Side-chain substitutions in a minibinder against a putative pre-16S rRNA nuclease

A surface that mixes greasy and charged side chains poses an awkward problem: a binder has to cover the hydrocarbon without burying a charge that has no partner. Here that surface belonged to a putative pre-16S rRNA nuclease from Eubacteriales, possibly one domain of the full protein. All structures and outcomes below were computed, and no affinity was measured.

Target sequence: MKIMSVDYGDARTGIAFCDKNEILATAFATINESYQPKLIEKIKEIISSQNPEMIVIGLPRNMDGSYGFRCEKCKQLGEELKKEIDIPVEYEDERLTTVIAHDILSNNNVKGKKRKANVDAVSAVVILQSFIDKRKSN

Starting binder, 65 residues: DIEILEKYSDEELFELAYYYQRLEKEGRKLTPEQRRIHEKAIEVYERRNGLPPGELENIINKLLQ

Computed backbone of the complex, before any changes:
């Protein structure tokens, strides 16, 4: 399937796609929008132009496995999106390990070039890569 | 094609490498395709950042301990 992932953020939302062979997730865009109704309209424009067969929304978990406030906003986005599109919307549990690893790399490697926005876009890739890898484990 | 990884950002390459090394640490066996993705992501990142071969892989292994 051609699958689109959404990594919701309060200010920036990352979008990634895989091809129909579900081998490799690739970053597509970052949407700068904090207002969910407008964000949904922008997501629908991407869906209309790119024609994914499925949407995957990341559900960030705390390291203890609990759901936080960010996860509730991700679920809210997904449930509203389901009302407006005809393709399946799925959720992918995401642990904070990827975010923590980015913070560690930024602190330890090269500090002058790191941007918060790049972290958001990269998270959409890993959400999708994890999802498609699980589908192949059958 | 795996060569598309040449177009990925450093952050995307790092995340893919970290993800696959975490899977191996958890006992998952990578498929040949997944291993090629992992190895290519490491190689591209190390080359772009002037790191010795294997250095990123070692950094990630220490982060996963």
């Amino acid at each position: 399937m051609k699958i689109m992932s959404v990594d919701y953020g309060d200010a920036r939302t990352g979008i990634a796609f895989c091809d129909k062979n579900e081998i490799l997730a690739t970053a597509f865009a970052t949407i700068n929008e904090s207002y969910q109704p407008k964000l949904i309209e922008k997501i629908k424009e991407i869906i209309s132009s790119q024609n994914p067969e499925m949407i995957v929304i990341g559900l960030p978990r705390n390291m203890d496995g609990s759901y936080g406030f960010r996860c509730e906003k991700c679920k809210q986005l997904g449930e509203e999106l389901k009302k407006e599109i005809d393709i399946p919307v799925e959720y992918e549990d995401e642990r904070l390990t990827t975010v923590i690893a980015h913070d560690i790399l930024s602190n330890n490697n090269v500090k002058g070039k790191k941007r918060k926005a790049n972290v958001d876009a990269v998270s959409a890739v890993v959400i999708l890569q994890s999802f498609i890898d699980k589908r192949k484990s059958n | 094609d795996i060569e598309i990884l040449e177009k990925y950002s450093d952050e995307e390459l790092f995340e893919l490498a970290y993800y696959y090394q975490r899977l191996e640490k958890e006992g998952r066996k990578l498929t040949p395709e997944q291993r090629r993705i992992h190895e290519k992501a490491i190689e591209v990142y190390e080359r772009r950042n002037g790191l010795p071969p294997g250095e990123l892989e070692n950094i990630i292994n220490k982060l996963l301990q």

The starting binder could not be placed reliably on the target. Each variant was built on, and compared with, the best design so far, called the incumbent. Substitutions and numbered helices always belong to the binder.

1. K7N+E15A was predicted to bind more tightly and became the incumbent. The binder now had a defined pose, with Ala15 in helix 2 grazing the target's Ile100, Val122 and Val126, while Asn7 in helix 1 made no lasting contact. Taking a carboxylate away from that hydrophobic patch plausibly helped, although neither substitution was tested alone.

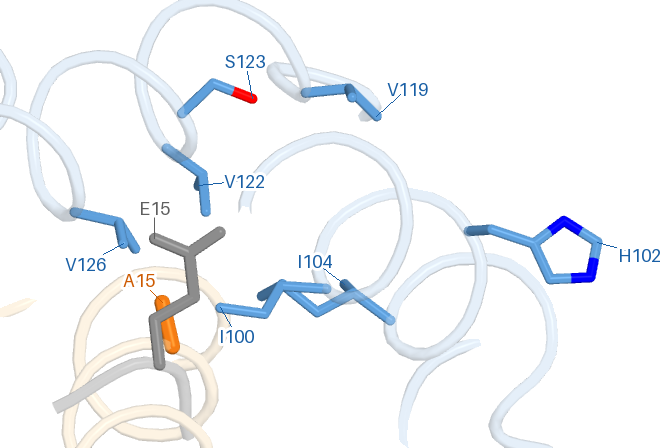
E15A near target Ile100, Val122 and Val126, with the old side chain gray, the new one orange and target residues blue. Only one of the repeated predictions is pictured each time, with dashes for its possible hydrogen bonds; some don't hold up in repeat predictions, and the text doesn't count them.

2. E26Y left computed binding essentially unchanged and was not adopted. Neither glutamate nor tyrosine at this helix 2 position engaged the target steadily, so the added ring apparently had nothing to cover.

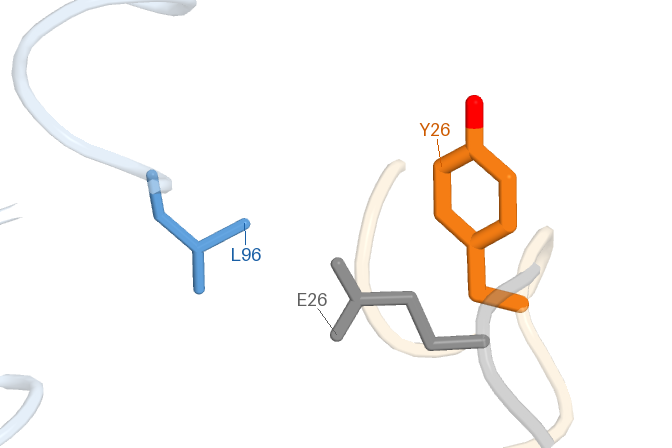
E26Y with target Leu96.

3. I37M was predicted to bind much more weakly. Ile37 in helix 3 had rested against the target's Leu24, and with methionine the complex lost its reliable pose. Both residues are hydrophobic, so isoleucine's stiffer, branched shape probably mattered.

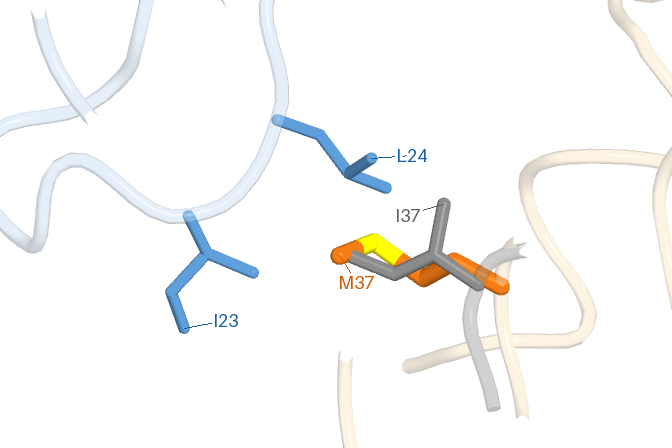
I37M with target Ile23 and Leu24.

4. A15V+Y19M came out behind in the prediction. In helix 2, Val15 pressed more firmly than alanine on the target's Val122 and Val126. Met19 still covered target Gln129 and Ser130 and added Val126, but could not make tyrosine's hydrogen bond to Asp133. The binder's Tyr8 also left target Ala25. Extra hydrophobic contact evidently did not make up for the losses, though either substitution could have been responsible.

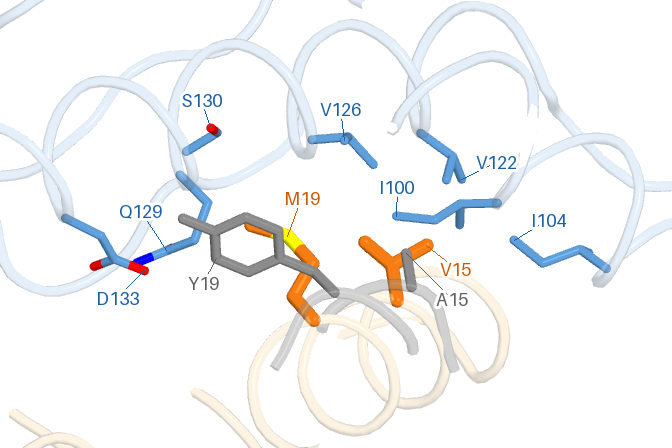
A15V+Y19M with target Val122, Val126, Gln129, Ser130 and Asp133.

5. With L5I+Y45V, the modelled interaction got weaker. Ile5 in helix 1 only brushed the target's Leu24, which leucine had covered, and Val45 in helix 3 lost tyrosine's faint contact with target Asn107 and Val110. The binder shifted: its Glu11 gained a salt bridge to target Arg115, but its Tyr8 left Ala25 and its Tyr18 left Ile100 and Asp103.

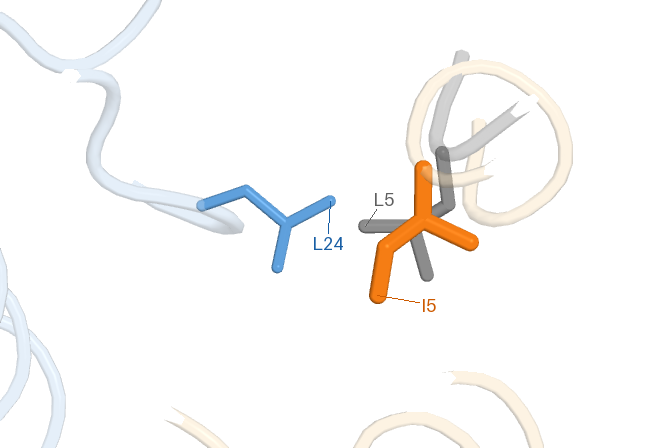
L5I with target Leu24.

6. Computed binding went down with A15D+G50A. Asp15 met the target's Ile104 and formed a salt bridge with Arg115, while loop position 50 stayed out of contact. The pose moved, and the binder's Tyr8 and Glu12 lost their hydrogen bonds to the backbone of target Ala25 and Ala27. Aspartate may have found its charged partner at the expense of that strand.

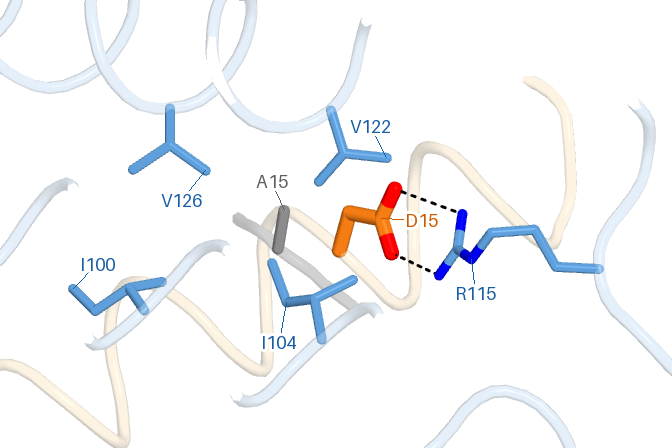
A15D with target Ile104, Arg115 and Val122.

7. Q34M was predicted to be advantageous and joined the incumbent. Gln34 in helix 3 had hydrogen-bonded to the target's Asp133, whereas methionine simply lay against it. The contacts do not explain the gain, though an exposed hydrogen bond can be worth little when water competes for both partners.

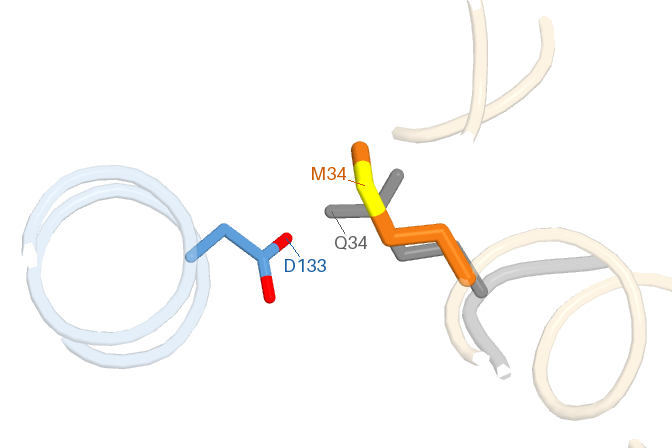
Q34M with target Asp133.

8. Y19F was predicted to be severely damaging, leaving no dependable pose. Tyr19 had lain across the target's Val126, Gln129 and Ser130 and hydrogen-bonded to Asp133. Only the hydroxyl was removed, which suggests that a ring here needed its polar anchor. Flexible methionine had retained a pose without one in variant 4, albeit in a different background.

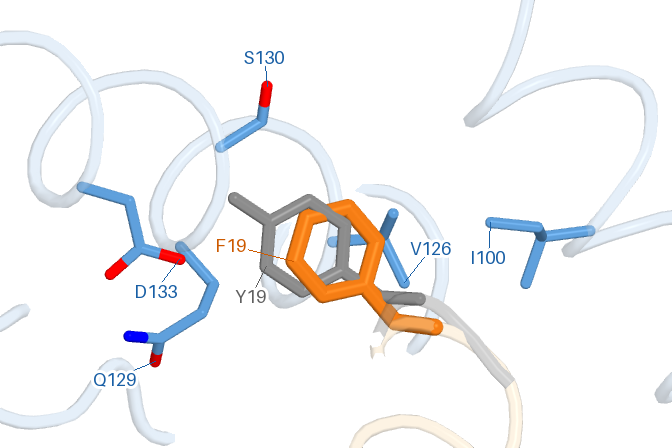
Y19F with target Val126, Gln129, Ser130 and Asp133.

9. E11L+I59A was predicted to bind more weakly. Glu11 in helix 2 had only skimmed the target's Ile104 and Val122, whereas leucine settled against Leu105 and Val122. Ala59 in helix 4 lost a faint contact with target Asn107, which the binder's Leu63 now reached. These contacts do not account for the decline, although losing an acid near the target's Arg115 may have contributed.

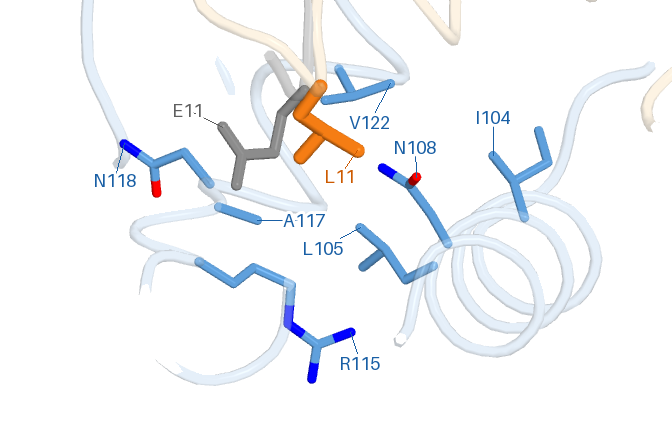
E11L with target Ile104, Leu105, Arg115 and Val122.

10. Computed binding fell sharply with L16K+R22G, and the binder could no longer be placed with confidence. In helix 2, Leu16 had leaned on the target's Gln129 and Arg22 on Leu96. Lysine brought charge into a hydrophobic position, while glycine removed a side chain and tends to destabilize helices. Either could have been enough.

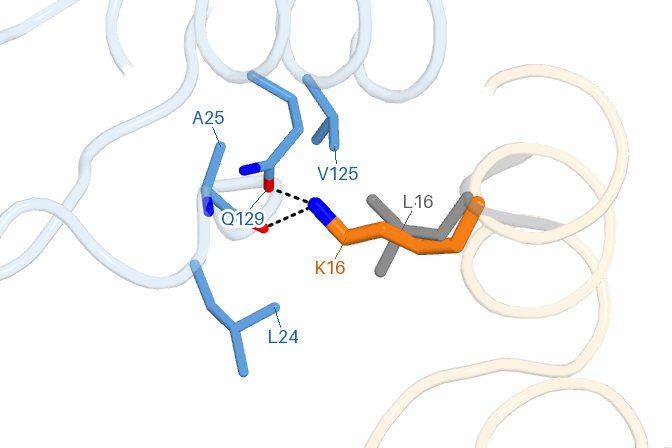
L16K with target Leu24, Val125 and Gln129.

11. I2V was predicted to be tolerated, without displacing the incumbent. Ile2, at the start of helix 1, had just reached the target's Leu24, and the shorter valine did not. That glancing contact seemed dispensable.

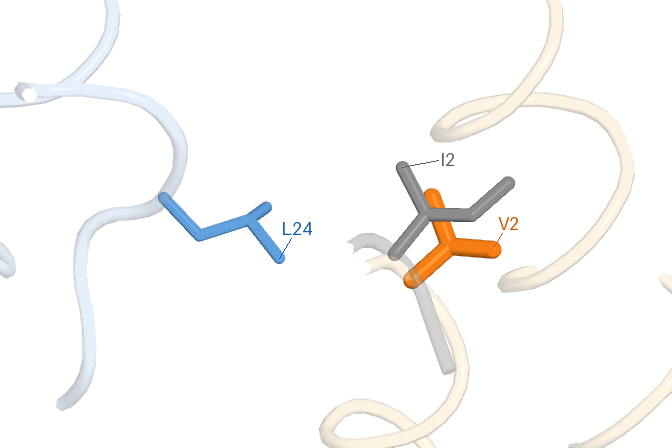
I2V with target Leu24.

12. A15L came out far behind in the prediction. Alanine had sat lightly against the target's Ile100, Ile104, Val122 and Val126, and with leucine no reliable pose remained. Leucine suits such neighbors chemically, so lack of room was the likely cause, consistent with the setbacks of the valine and aspartate variants.

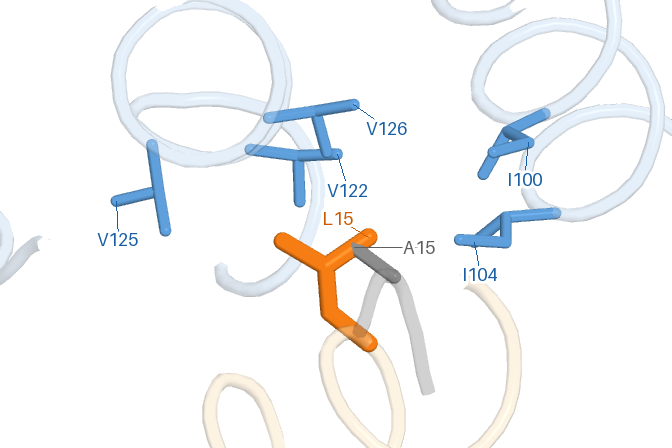
A15L with target Ile100, Ile104, Val122 and Val126.

13. The modelled interaction got much weaker with M34K+Y45F, both in helix 3. Lys34 lay against the target's Asp133, as methionine had, without forming a salt bridge. Phe45 rested on target Val110, where tyrosine had grazed Asn107. The binder shifted, and its Glu33 lost a salt bridge to target Lys136, perhaps disturbed by the new positive charge next door, though the two substitutions were not separated.

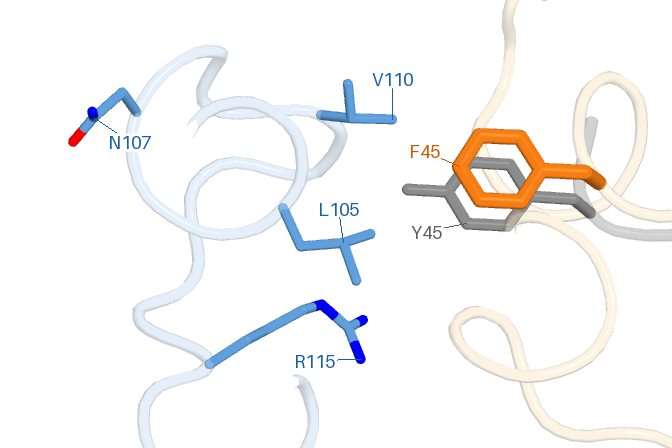
Y45F with target Asn107 and Val110.

14. I37V lowered computed binding. Valine still met the target's Leu24 but, being a carbon shorter, presumably filled the space less well. Together with the methionine result, this suggested that both size and shape counted at position 37.

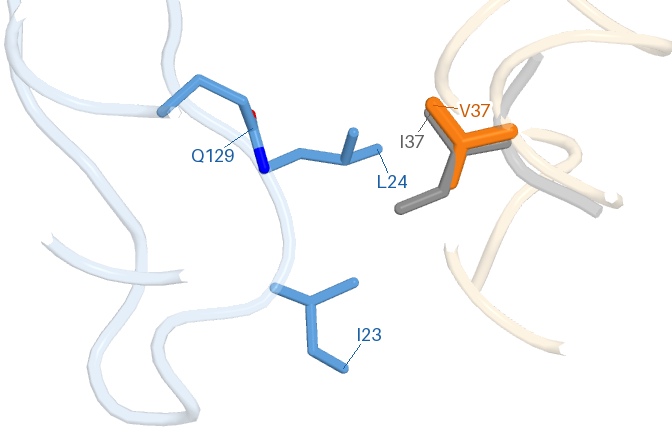
I37V with target Ile23 and Leu24.

15. E12H was predicted to be damaging. Glu12 in helix 2 had hydrogen-bonded to the target's Thr26 and the backbone of Ala27, and histidine kept only the packing against Ala27. The binder's Tyr8 picked up a bond to Thr26 but lost its packing with Ala25. A carboxylate, which can accept several hydrogen bonds, seemed the better match for this strand.

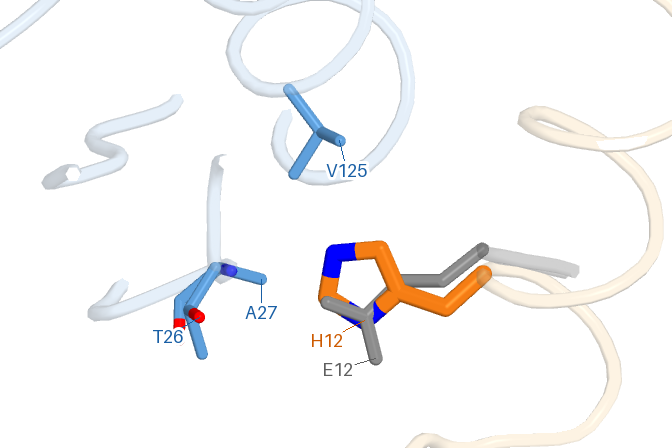
E12H with target Thr26 and Ala27.

16. R22N+I59T was about neutral in the prediction and was not kept. Asn22 still touched the target's Leu96, now joined by the binder's Tyr18, while Thr59 gave up the slight contact with target Asn107. Neither arginine's charge nor that helix 4 contact appeared essential.

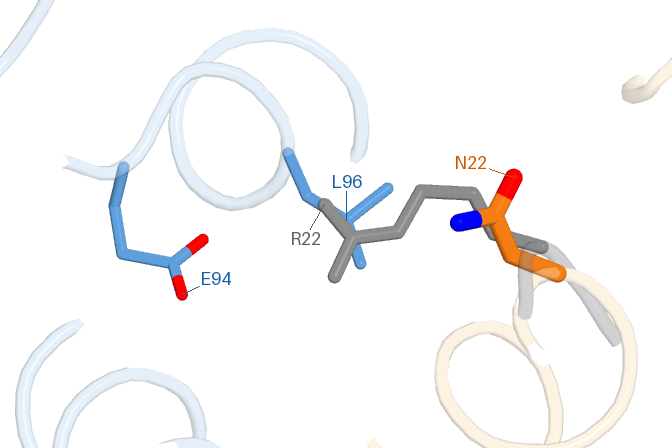
R22N with target Glu94 and Leu96.

17. Computed binding went up with R48N, which was carried forward. Arg48 in helix 3 had made no steady contact, whereas asparagine just reached the target's Lys114. Elsewhere, the binder's Ser9 gained contact with target Lys116, and its Glu11 with Ile104 and Arg115. Removing a positive charge probably eased the approach to this basic stretch.

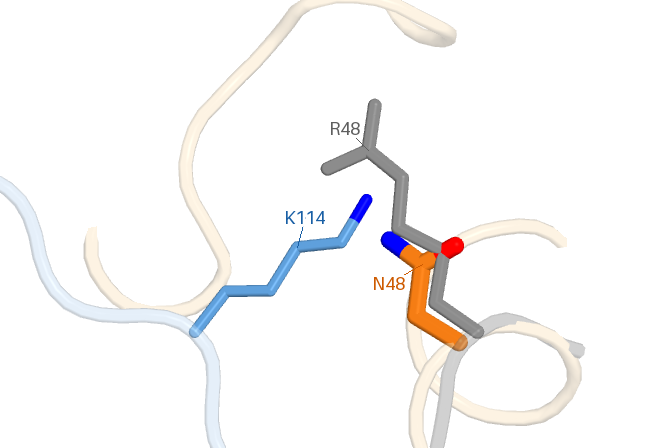
R48N with target Lys114.

18. Y18A+A41I came out ahead in the prediction and became the incumbent. Ala18 in helix 2 kept tyrosine's contact with the target's Ile100 but gave up its packing and hydrogen bond with Asp103, while the binder's Leu16 gained target Val125. Position 41 in helix 3 stayed off the target. Alanine may have let helix 2 settle closer, or isoleucine may have firmed up the binder's own fold; the pair was only tested together.

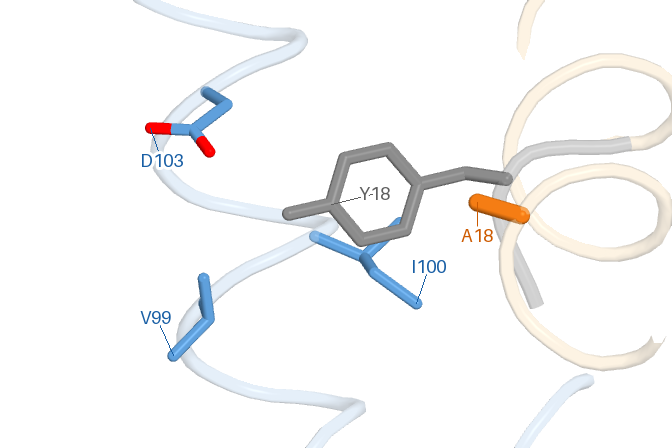
Y18A with target Val99, Ile100 and Asp103.

19. Y19S+E33M was predicted to bind much more weakly. Ser19 only grazed the target's Ser130, losing tyrosine's broad coverage and its bond to Asp133, so a hydroxyl on a short side chain seemed no replacement. Met33 in helix 3 traded the salt bridge with target Lys136 for contact with Ile23. The binder's Tyr8 and Glu12 also loosened their hold on the target strand.

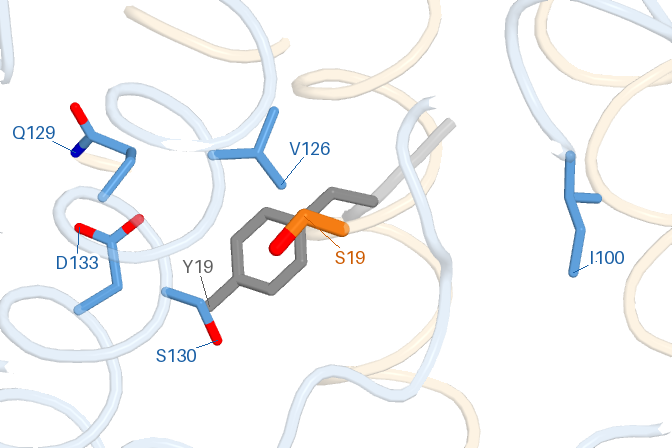
Y19S with target Val126, Gln129, Ser130 and Asp133.

The best design overall was variant 18, carrying K7N+E15A+Y18A+Q34M+A41I+R48N. It had a confidently modelled interface and came out far ahead of the start in the prediction.

Final binder: DIEILENYSDEELFALAAYYQRLEKEGRKLTPEMRRIHEKIIEVYERNNGLPPGELENIINKLLQ

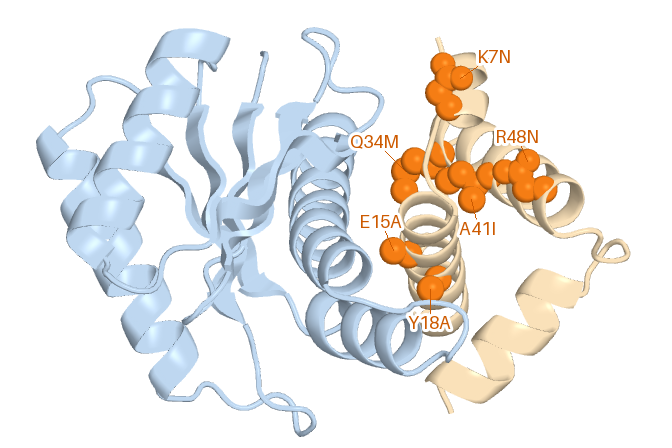
The final complex, with the target pale blue, the binder pale orange and side chains that differ from the start as orange spheres.

For this target, the predictions favored an interface carried mainly by binder helix 2. They favored alanine at 15, facing the hydrophobic patch around target Val122 and Val126, and tyrosine at 19, spanning Val126 to Asp133 and hydrogen-bonding to the latter. Glu12 and the loop residue Tyr8 held the target strand from Ala25 to Ala27, while Ile37, supported by Leu5, covered target Leu24.

Around these, the preferred model placed hydrophobic Phe14, Leu16 and Ala18 against target Ile104, Val125 and Ile100, respectively. The binder's Tyr20 hydrogen-bonded to target Gln129 and Asp133, and its Glu11 and Glu33 paired with target Arg115 and Lys136, though none of these residues was tested alone. Methionine was favored over glutamine at 34, and asparagine over arginine at 48 near the target's basic stretch.

The predictions argued against bulk or charge at 15, replacing Tyr19, reshaping Ile37, and gaining new contacts at the cost of the hydrogen bonds to the target strand.